The surface this nanobody covers is made mostly of loops, with a few neighbouring strand residues, and it mixes nonpolar side chains, charged groups and accessible backbone. It belongs to a Bacteroidota protein annotated as a sugar transporter, of which the sequence here may be just one domain. Every structure and outcome below is computed, and none rests on a binding measurement.

Target sequence: MKKLGLLVATLMITIGAFAQIEAPVKWSYAAKRISPTEAVVFLKATIQPGWHIYSQNVKEGGPIKTSFVFSPSKDFTLVGKAIEPKPTIKFEKAFKMNVSFFEKEVIFQQKIKVKSANAVTVKGKLEYMVCNDLKCLPPEEVSFTVAVGK

Starting nanobody: QVKLEESGGGSVQTGGSLRLTCAASGRTSRINTMGWFRQAPGKEREFVSGISGSGGTTGYADSVKGRFTISRDNAKNTVDLQMNSLKPEDTAIYYCAAKAFASIEPRPGFWYYWGQGTQVTVSS

Backbone model:
């Protein structure tokens, strides 16, 4: 009885701290070398139910688009822009425009030309905004590091 | 990081006027729409007024239309709320808010930069 009461108080403190942090998007990264000179960097967002992030292609005045900035390196060059799958397009009242977005999960793909067969480290930053039907969180910047194996 | 700082709050009698100013600093390129919300004791935060980044679109809550005027100075990154004909019902903490998209959205959940608030008290 007394130990259960202390556990409940401890649990309420932990739950309270956890409840103040909304993190509906998890980013994960991978790479695949497809030849001695070419690789693809995969940037994956896993998105909680009811939340969504936006395409890299969003009209001015709309939500903050997903974007990627790769750190310069002697070991690789970028080939074009990151590729995204076909987004969902819907009119959203909060923006008073049609918006392009992703739910559940999305994988962005950046092709690179690698300068050698050796392992390469790719670093960068991404920015995104996540909303549900009731609110938007502040745009977030996330640093990433991806190893490209031999 | 966007920082919003309110000023101009205080106490006035019914029928008086106050002018609130909100100054934005930091990553102001992340700001399009700015506005004001207010929260009276025991009540939910409610929309007062908003103004788009272009200044071409404004919005007002019905309870303040005709009495309050929002204006914007993009060179100074400031937004002002001129509050005339004040009533005891206008007593609240007034919060500056901002967001990156252009619509005048009255729901507070779609505004994600907030100031700390400034008290406005209107006595009978």
């Amino acid at each position: 009885m007394k130990k259960l009461g202390l556990l409940v108080a401890t649990l309420m403190i932990t739950i309270g701290a956890f409840a103040q942090i909304e993190a509906p998007v998890k980013w994960s990264y991978a790479a695949k070398r497809i030849s001695p000179t070419e690789a693809v960097v995969f940037l994956k967002a896993t998105i909680q139910p009811g939340w969504h992030i936006y395409s890299q292609n969003v009209k001015e005045g709309g939500p903050i688009k997903t974007s990627f900035v790769f750190s310069p390196s002697k070991d690789f060059t970028l080939v074009g822009k990151a590729i995204e799958p076909k987004p969902t397009i819907k009119f959203e009242k909060a923006f008073k425009m049609n918006v392009s977005f992703f739910e559940k999960e999305v994988i962005f793909q950046q092709k690179i030309k690698v300068k050698s067969a050796n392992a390469v480290t790719v670093k960068g930053k991404l920015e995104y905004m996540v909303c549900n039907d009731l609110k938007c969180l502040p745009p977030e910047e996330v640093s990433f590091t991806v190893a490209v194996g031999k | 990081q966007v920082k919003l700082e309110e000023s101009g709050g205080g106490s006035v009698q019914t029928g008086g006027s106050l002018r609130l100013t909100c100054a934005a600093s930091g990553r102001t390129s992340r700001i399009n729409t700015m506005g004001w919300f207010r929260q009276a004791p025991g009540k939910e935060r409610e929309f007062v007024s908003g103004i788009s980044g272009s200044g071409g679109t404004t919005g007002y809550a019905d309870s303040v239309k005709g009495r309050f005027t929002i204006s914007r100075d993009n060179a100074k990154n400031t937004v002002d709320l001129q509050m005339n004909s004040l009533k005891p019902e206008d007593t609240a903490i007034y919060y500056c808010a901002a967001k990156a998209f252009a619509s005048i959205e009255p729901r507070p959940g779609f505004w994600y930069y907030w100031g700390q608030g400034t008290q406005v008290t209107v006595s009978s």

Residues are numbered sequentially along each chain, without an antibody numbering scheme. Every mutation is in the nanobody, and each mutant is made from and compared with the current lead, initially the starting design. That design meets the target mainly through its CDR3 loop, with a salt bridge from CDR1.

What happens with phenylalanine in place of Tyr112, in CDR3?

Prediction: The mutant is expected to be a weaker binder. Tyrosine lies against the target's Met129 and the stretch from Cys136 to Pro139. Phenylalanine keeps most of this but loses Leu137, so removing the hydroxyl may subtly change how the ring sits.

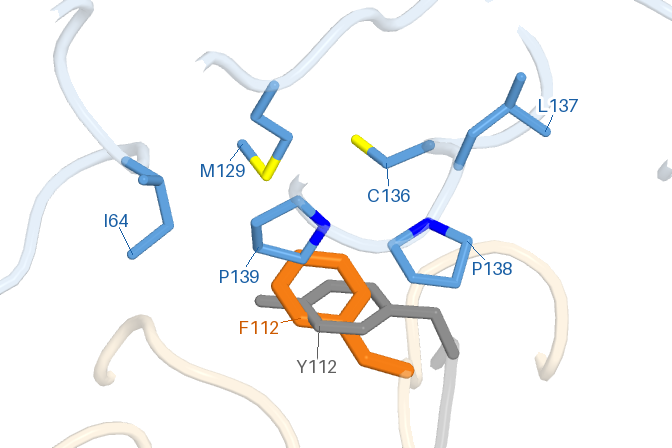
Phenylalanine in place of Tyr112 near the target's Met129 and Cys136 to Pro139, with the old side chain gray, the new one orange and target residues blue. Throughout, dashed lines are the polar contacts of just the one model drawn; the text follows the consensus of the predictions, so the two can differ.

How does tryptophan fare in place of Phe110, also in CDR3?

Prediction: Predicted binding is reduced. Phenylalanine rests against the target's Ala94 and the loop from Asp133 to Cys136. Tryptophan trades Lys135 for Phe95, and the nanobody's Tyr113 picks up the target's Pro139. The larger ring probably fits less well despite these new contacts.

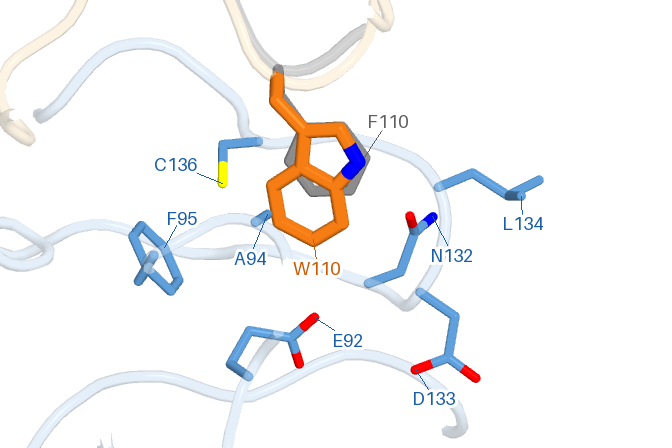
Tryptophan in place of Phe110, with the target's Ala94, Phe95, Asp133, Leu134 and Cys136.

What about lysine in place of Arg30, in CDR1?

Prediction: Predicted binding is essentially unchanged, and arginine stays. Either positive side chain forms the salt bridge with the target's Glu127. A backbone hydrogen bond between the nanobody's Ala102 and the target's Gly61 disappears, at no evident cost.

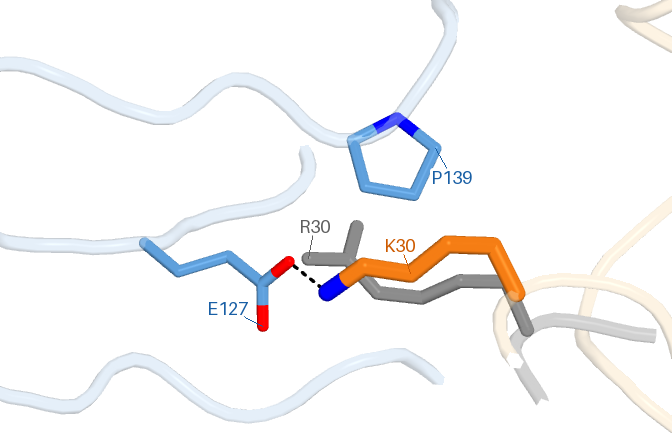
Lysine in place of Arg30, with the target's Glu127 and Pro139.

What does histidine do in place of Phe101, in CDR3?

Prediction: This mutant is predicted to bind more weakly. Phenylalanine touches the target's Gly62, Ala94, Phe95 and Cys136, whereas histidine keeps only Gly62 and Phe95. The nanobody's Tyr112 also loses Cys136. A smaller, more polar ring seems less suited to this nonpolar spot.

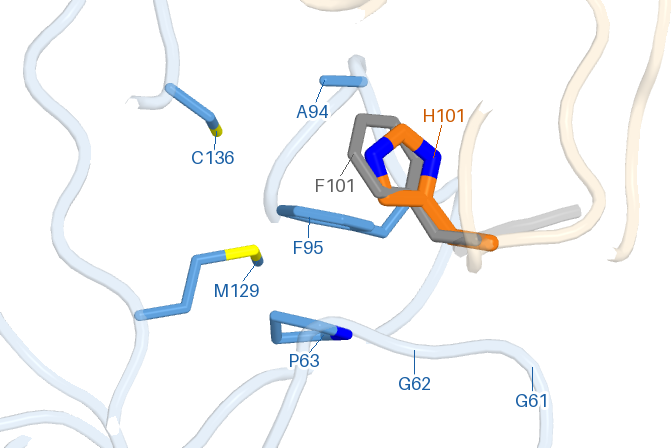
Histidine in place of Phe101, with the target's Gly62, Ala94, Phe95 and Cys136.

What follows from glutamate in place of Arg107, in CDR3?

Prediction: A weaker binder is expected. Arginine only grazes the target's Ala94 and Asp133. Glutamate makes no lasting contact, and the nanobody's Phe110 loses Asp133. Putting a negative charge near that aspartate may push the loops apart.

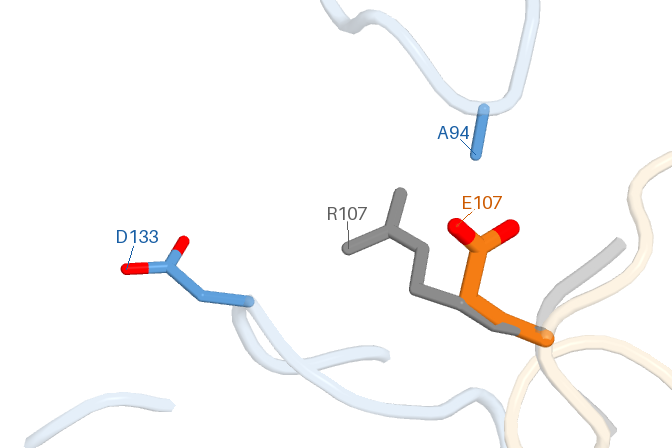
Glutamate in place of Arg107, with the target's Ala94 and Asp133.

How does serine compare in place of Thr57, in CDR2?

Prediction: The mutant is expected to bind about as well as the current lead, which is retained. Neither residue engages the target consistently, so losing a methyl group here probably matters little.

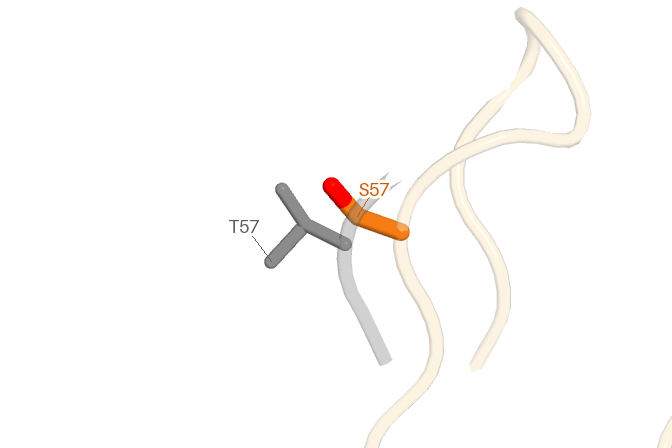
Serine in place of Thr57, with no target residue close enough to be drawn.

What is the effect of glutamate in place of Gly109, in CDR3?

Prediction: Predicted binding is greatly reduced. Glycine forms a backbone-to-backbone hydrogen bond with the target's Cys136, while the mutant cannot be placed reliably on the target. Such a close approach may leave no room for glutamate, or may need a backbone shape that favors glycine.

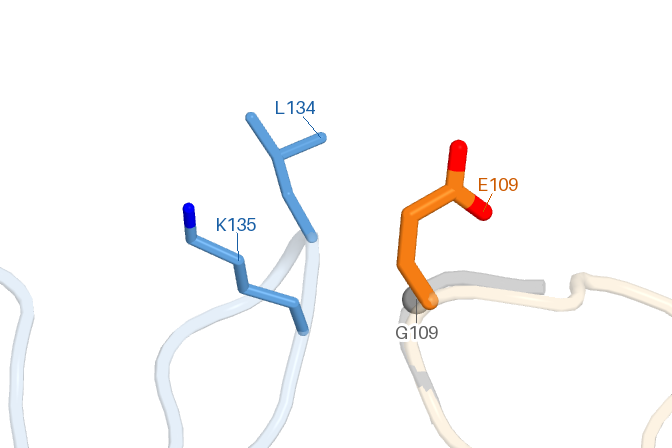
Glutamate in place of Gly109, with the target's Leu134 and Lys135.

And with arginine in place of Ala102, in CDR3?

Prediction: The mutant is predicted to bind more tightly and becomes the current lead. Arginine keeps alanine's backbone hydrogen bond to the target's Gly61 and also lies against that residue, which may explain the gain. The target's nearby Glu60 could favor a positive charge, although no salt bridge is seen.

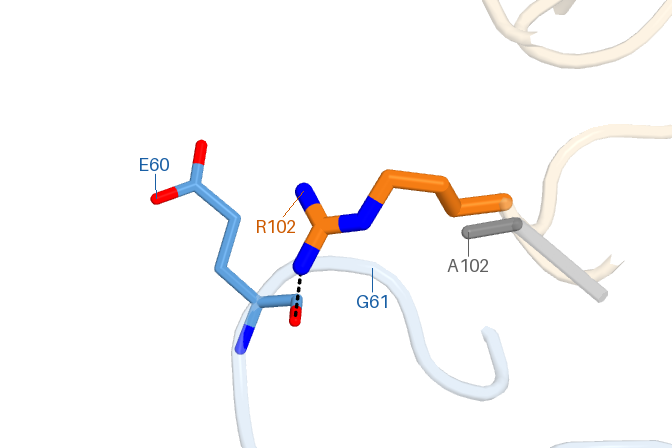
Arginine in place of Ala102, with the target's Glu60 and Gly61.

With Arg102 carried forward, how does asparagine fare in place of Tyr112?

Prediction: A much weaker binder is expected. Its position on the target is too uncertain to describe. A short, polar amide is probably a poor substitute for a ring that covers the target's methionine, cysteine, leucine and prolines.

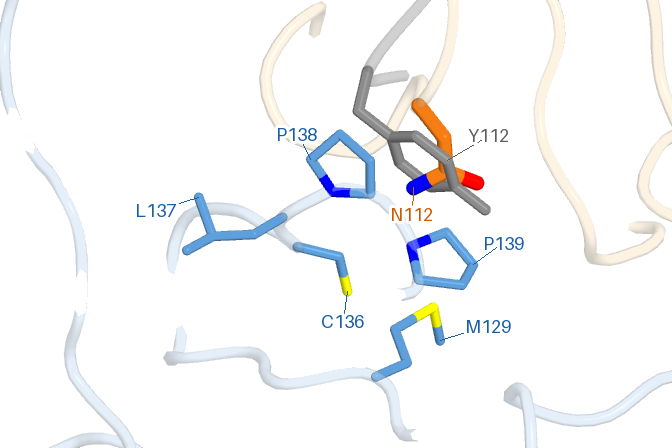
Asparagine in place of Tyr112, with the target's Met129 and Cys136 to Pro139.

What about valine in place of Tyr112?

Prediction: Little change in binding is predicted, and tyrosine stays. Valine gives up the target's Met129 and Pro139 but holds Cys136, Leu137 and Pro138. Nonpolar contact with this central stretch may matter more than aromaticity, which fits the earlier result for phenylalanine, where Leu137 was lost.

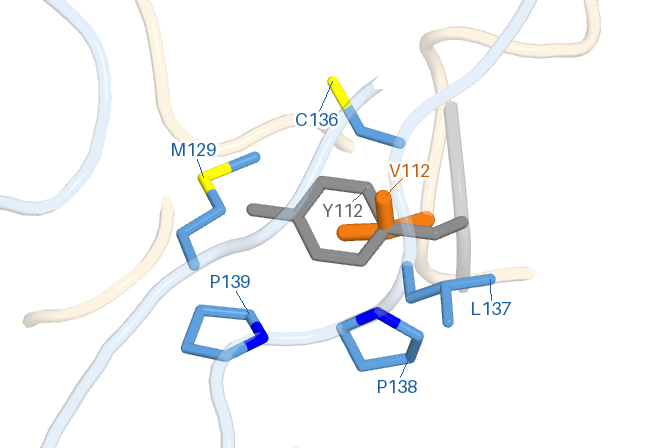
Valine in place of Tyr112, with the target's Met129 and Cys136 to Pro139.

What happens with tyrosine in place of Ser103, in CDR3?

Prediction: Predicted binding is greatly improved, making this mutant, with Arg102 and Tyr103, the current lead. Serine hydrogen-bonds to the backbone of the target's Ala94 and touches Phe95 and Lys96. Tyrosine gives up the hydrogen bond and lies across Ala94, Phe95 and Lys96 together. Its broad ring probably buries enough surface to more than repay that loss.

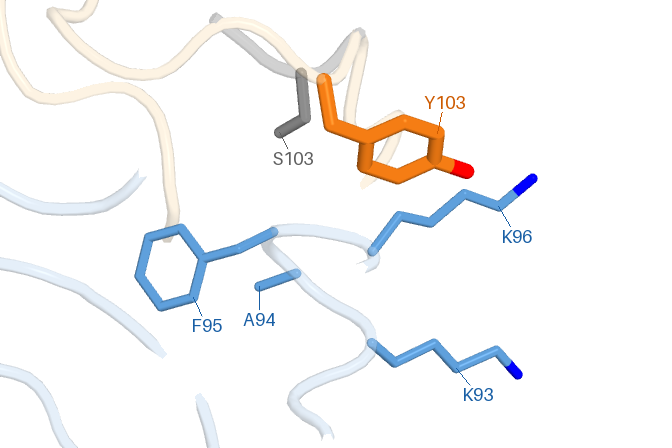
Tyrosine in place of Ser103, with the target's Lys93 to Lys96.

How does valine do in place of Phe110?

Prediction: The mutant is predicted to bind far more weakly, and no dependable arrangement of the complex emerges. Valine is nonpolar but probably too short to span the space between the target's Ala94 and its Asp133 to Cys136 loop, as phenylalanine does.

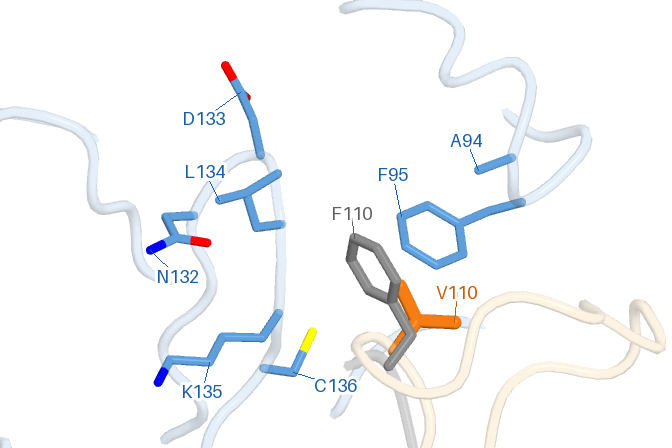
Valine in place of Phe110, with the target's Ala94, Phe95 and Asn132 to Cys136.

What does glutamine do in place of Tyr112?

Prediction: Predicted binding drops sharply. Glutamine keeps the target's Met129 and Pro138 and hydrogen-bonds to the backbone of Cys136, while the nanobody's Phe101 gains Met129. However, the close fit against Cys136, Leu137 and Pro139 is gone. As with asparagine, an amide seems ill matched to this nonpolar patch.

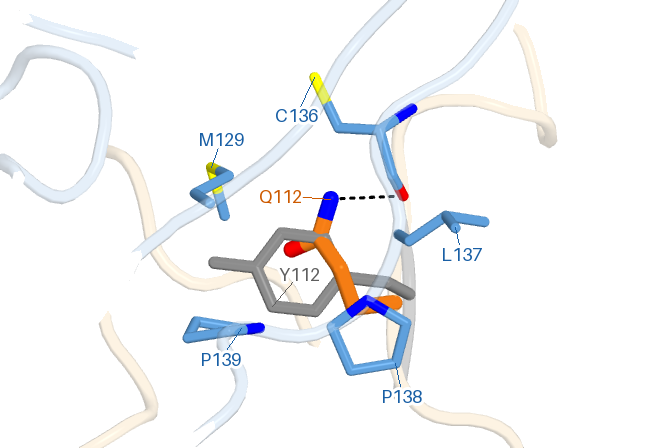
Glutamine in place of Tyr112, with the target's Met129 and Cys136 to Pro139.

What follows from lysine in place of Phe110?

Prediction: The mutant is expected to be a much weaker binder. Lysine still touches the target's Ala94, Leu134 and Lys135, but it loses Cys136 and meets Asn132 and Asp133 through hydrogen bonds to their backbone. The nanobody's Phe101 gains the target's Met129. These additions apparently cannot replace a flat, snugly fitted ring.

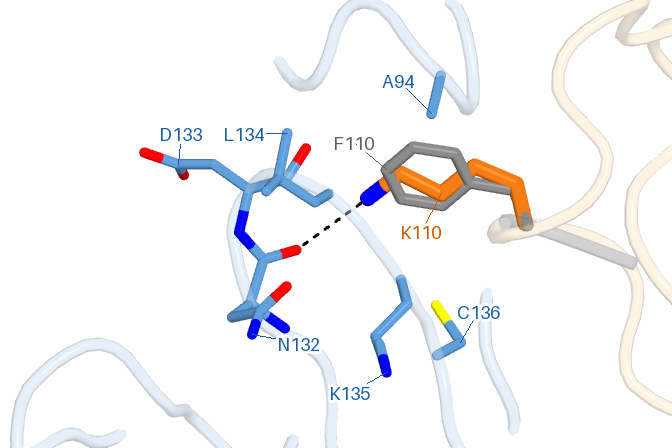
Lysine in place of Phe110, with the target's Ala94 and Asn132 to Cys136.

How does isoleucine compare in place of Tyr103?

Prediction: A large loss of binding is predicted. Isoleucine keeps the target's Phe95 and Lys96 but misses Ala94, and the nanobody's Phe101 loses the target's Cys136. A branched side chain probably cannot cover this loop the way a ring can.

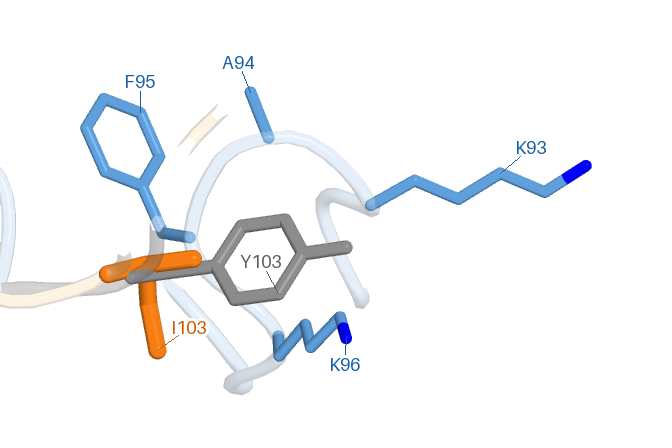
Isoleucine in place of Tyr103, with the target's Lys93 to Lys96.

What is the effect of leucine in place of Phe101?

Prediction: Much weaker binding is predicted, with no trustworthy placement on the target. In the current lead, phenylalanine sits against the target's Gly62, Phe95 and Cys136. Taken with histidine, this suggests that the site prefers a side chain that is both aromatic and nonpolar.

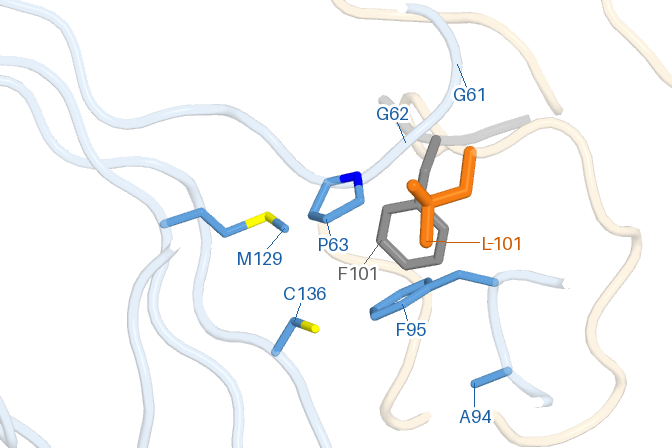
Leucine in place of Phe101, with the target's Gly62, Phe95, Met129 and Cys136.

And with arginine in place of Phe110?

Prediction: Predicted binding is strongly reduced. Arginine hydrogen-bonds to the backbone of the target's Asn132 and Asp133 but keeps none of phenylalanine's nonpolar contacts. The nanobody's Phe101 gains the target's Pro63 and Met129, and its Tyr113 gains Pro139. As with lysine, polar bonds and gains elsewhere seem a poor exchange for the ring.

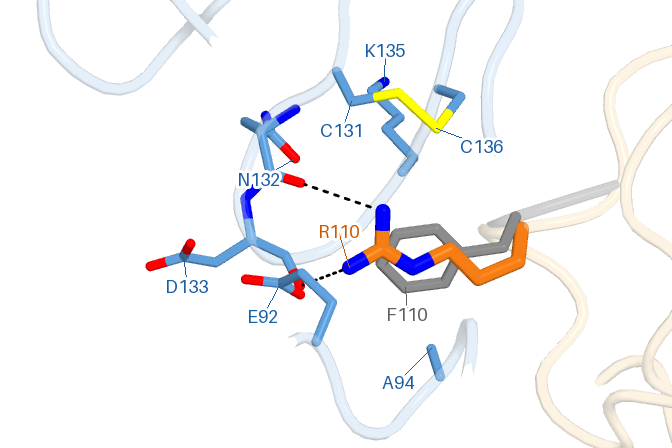
Arginine in place of Phe110, with the target's Ala94, Asn132, Asp133, Lys135 and Cys136.

What happens with leucine in place of Tyr103?

Prediction: This mutant is expected to be a far weaker binder. Like isoleucine, leucine touches the target's Phe95 and Lys96 and misses Ala94, although here the nanobody's Phe101 gains the target's Met129. The shared result suggests that tyrosine offers shape and reach beyond simple hydrophobicity.

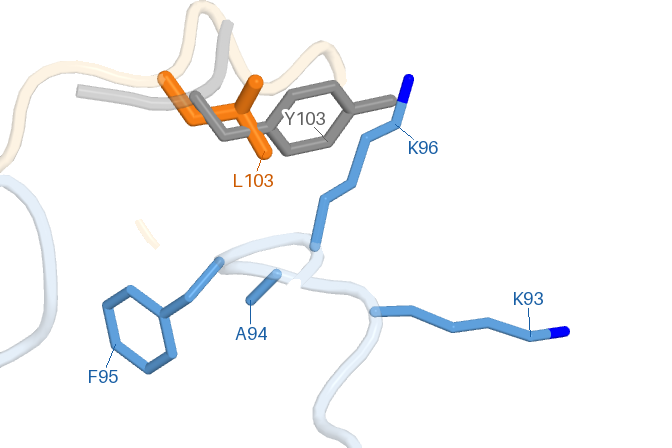
Leucine in place of Tyr103, with the target's Lys93 to Lys96.

The best design overall carries arginine in place of Ala102 and tyrosine in place of Ser103. It is predicted to bind much more tightly than the starting nanobody, and its interface is modelled with confidence.

Final nanobody: QVKLEESGGGSVQTGGSLRLTCAASGRTSRINTMGWFRQAPGKEREFVSGISGSGGTTGYADSVKGRFTISRDNAKNTVDLQMNSLKPEDTAIYYCAAKAFRYIEPRPGFWYYWGQGTQVTVSS

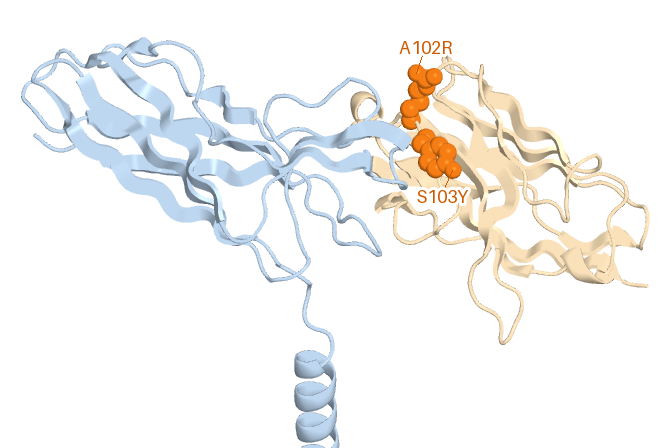
The whole final complex, with the target pale blue, the nanobody pale orange and the side chains that differ from the start as orange spheres.

For this target, the predictions favor a CDR3 that lays aromatic rings against the loops. Phe101 sits against the target's Gly62, Phe95 and Cys136, Tyr103 covers Ala94 to Lys96, and Phe110 spans Ala94 and Asp133 to Cys136. Nanobody position 112 suits tyrosine or valine, both of which reach the target's Cys136, Leu137 and Pro138. Around this core, the nanobody's Gly109 and Arg102 make backbone hydrogen bonds to the target's Cys136 and Gly61, respectively, and either arginine or lysine at position 30 pairs with the target's Glu127.

The predictions disfavor glutamate at nanobody positions 107 and 109, amides or phenylalanine at 112, histidine or leucine at 101, and leucine or isoleucine at 103. At 110, the larger, smaller and positively charged replacements tried all fall short of phenylalanine. In these models, a new hydrogen bond does not make up for losing a well-fitted ring.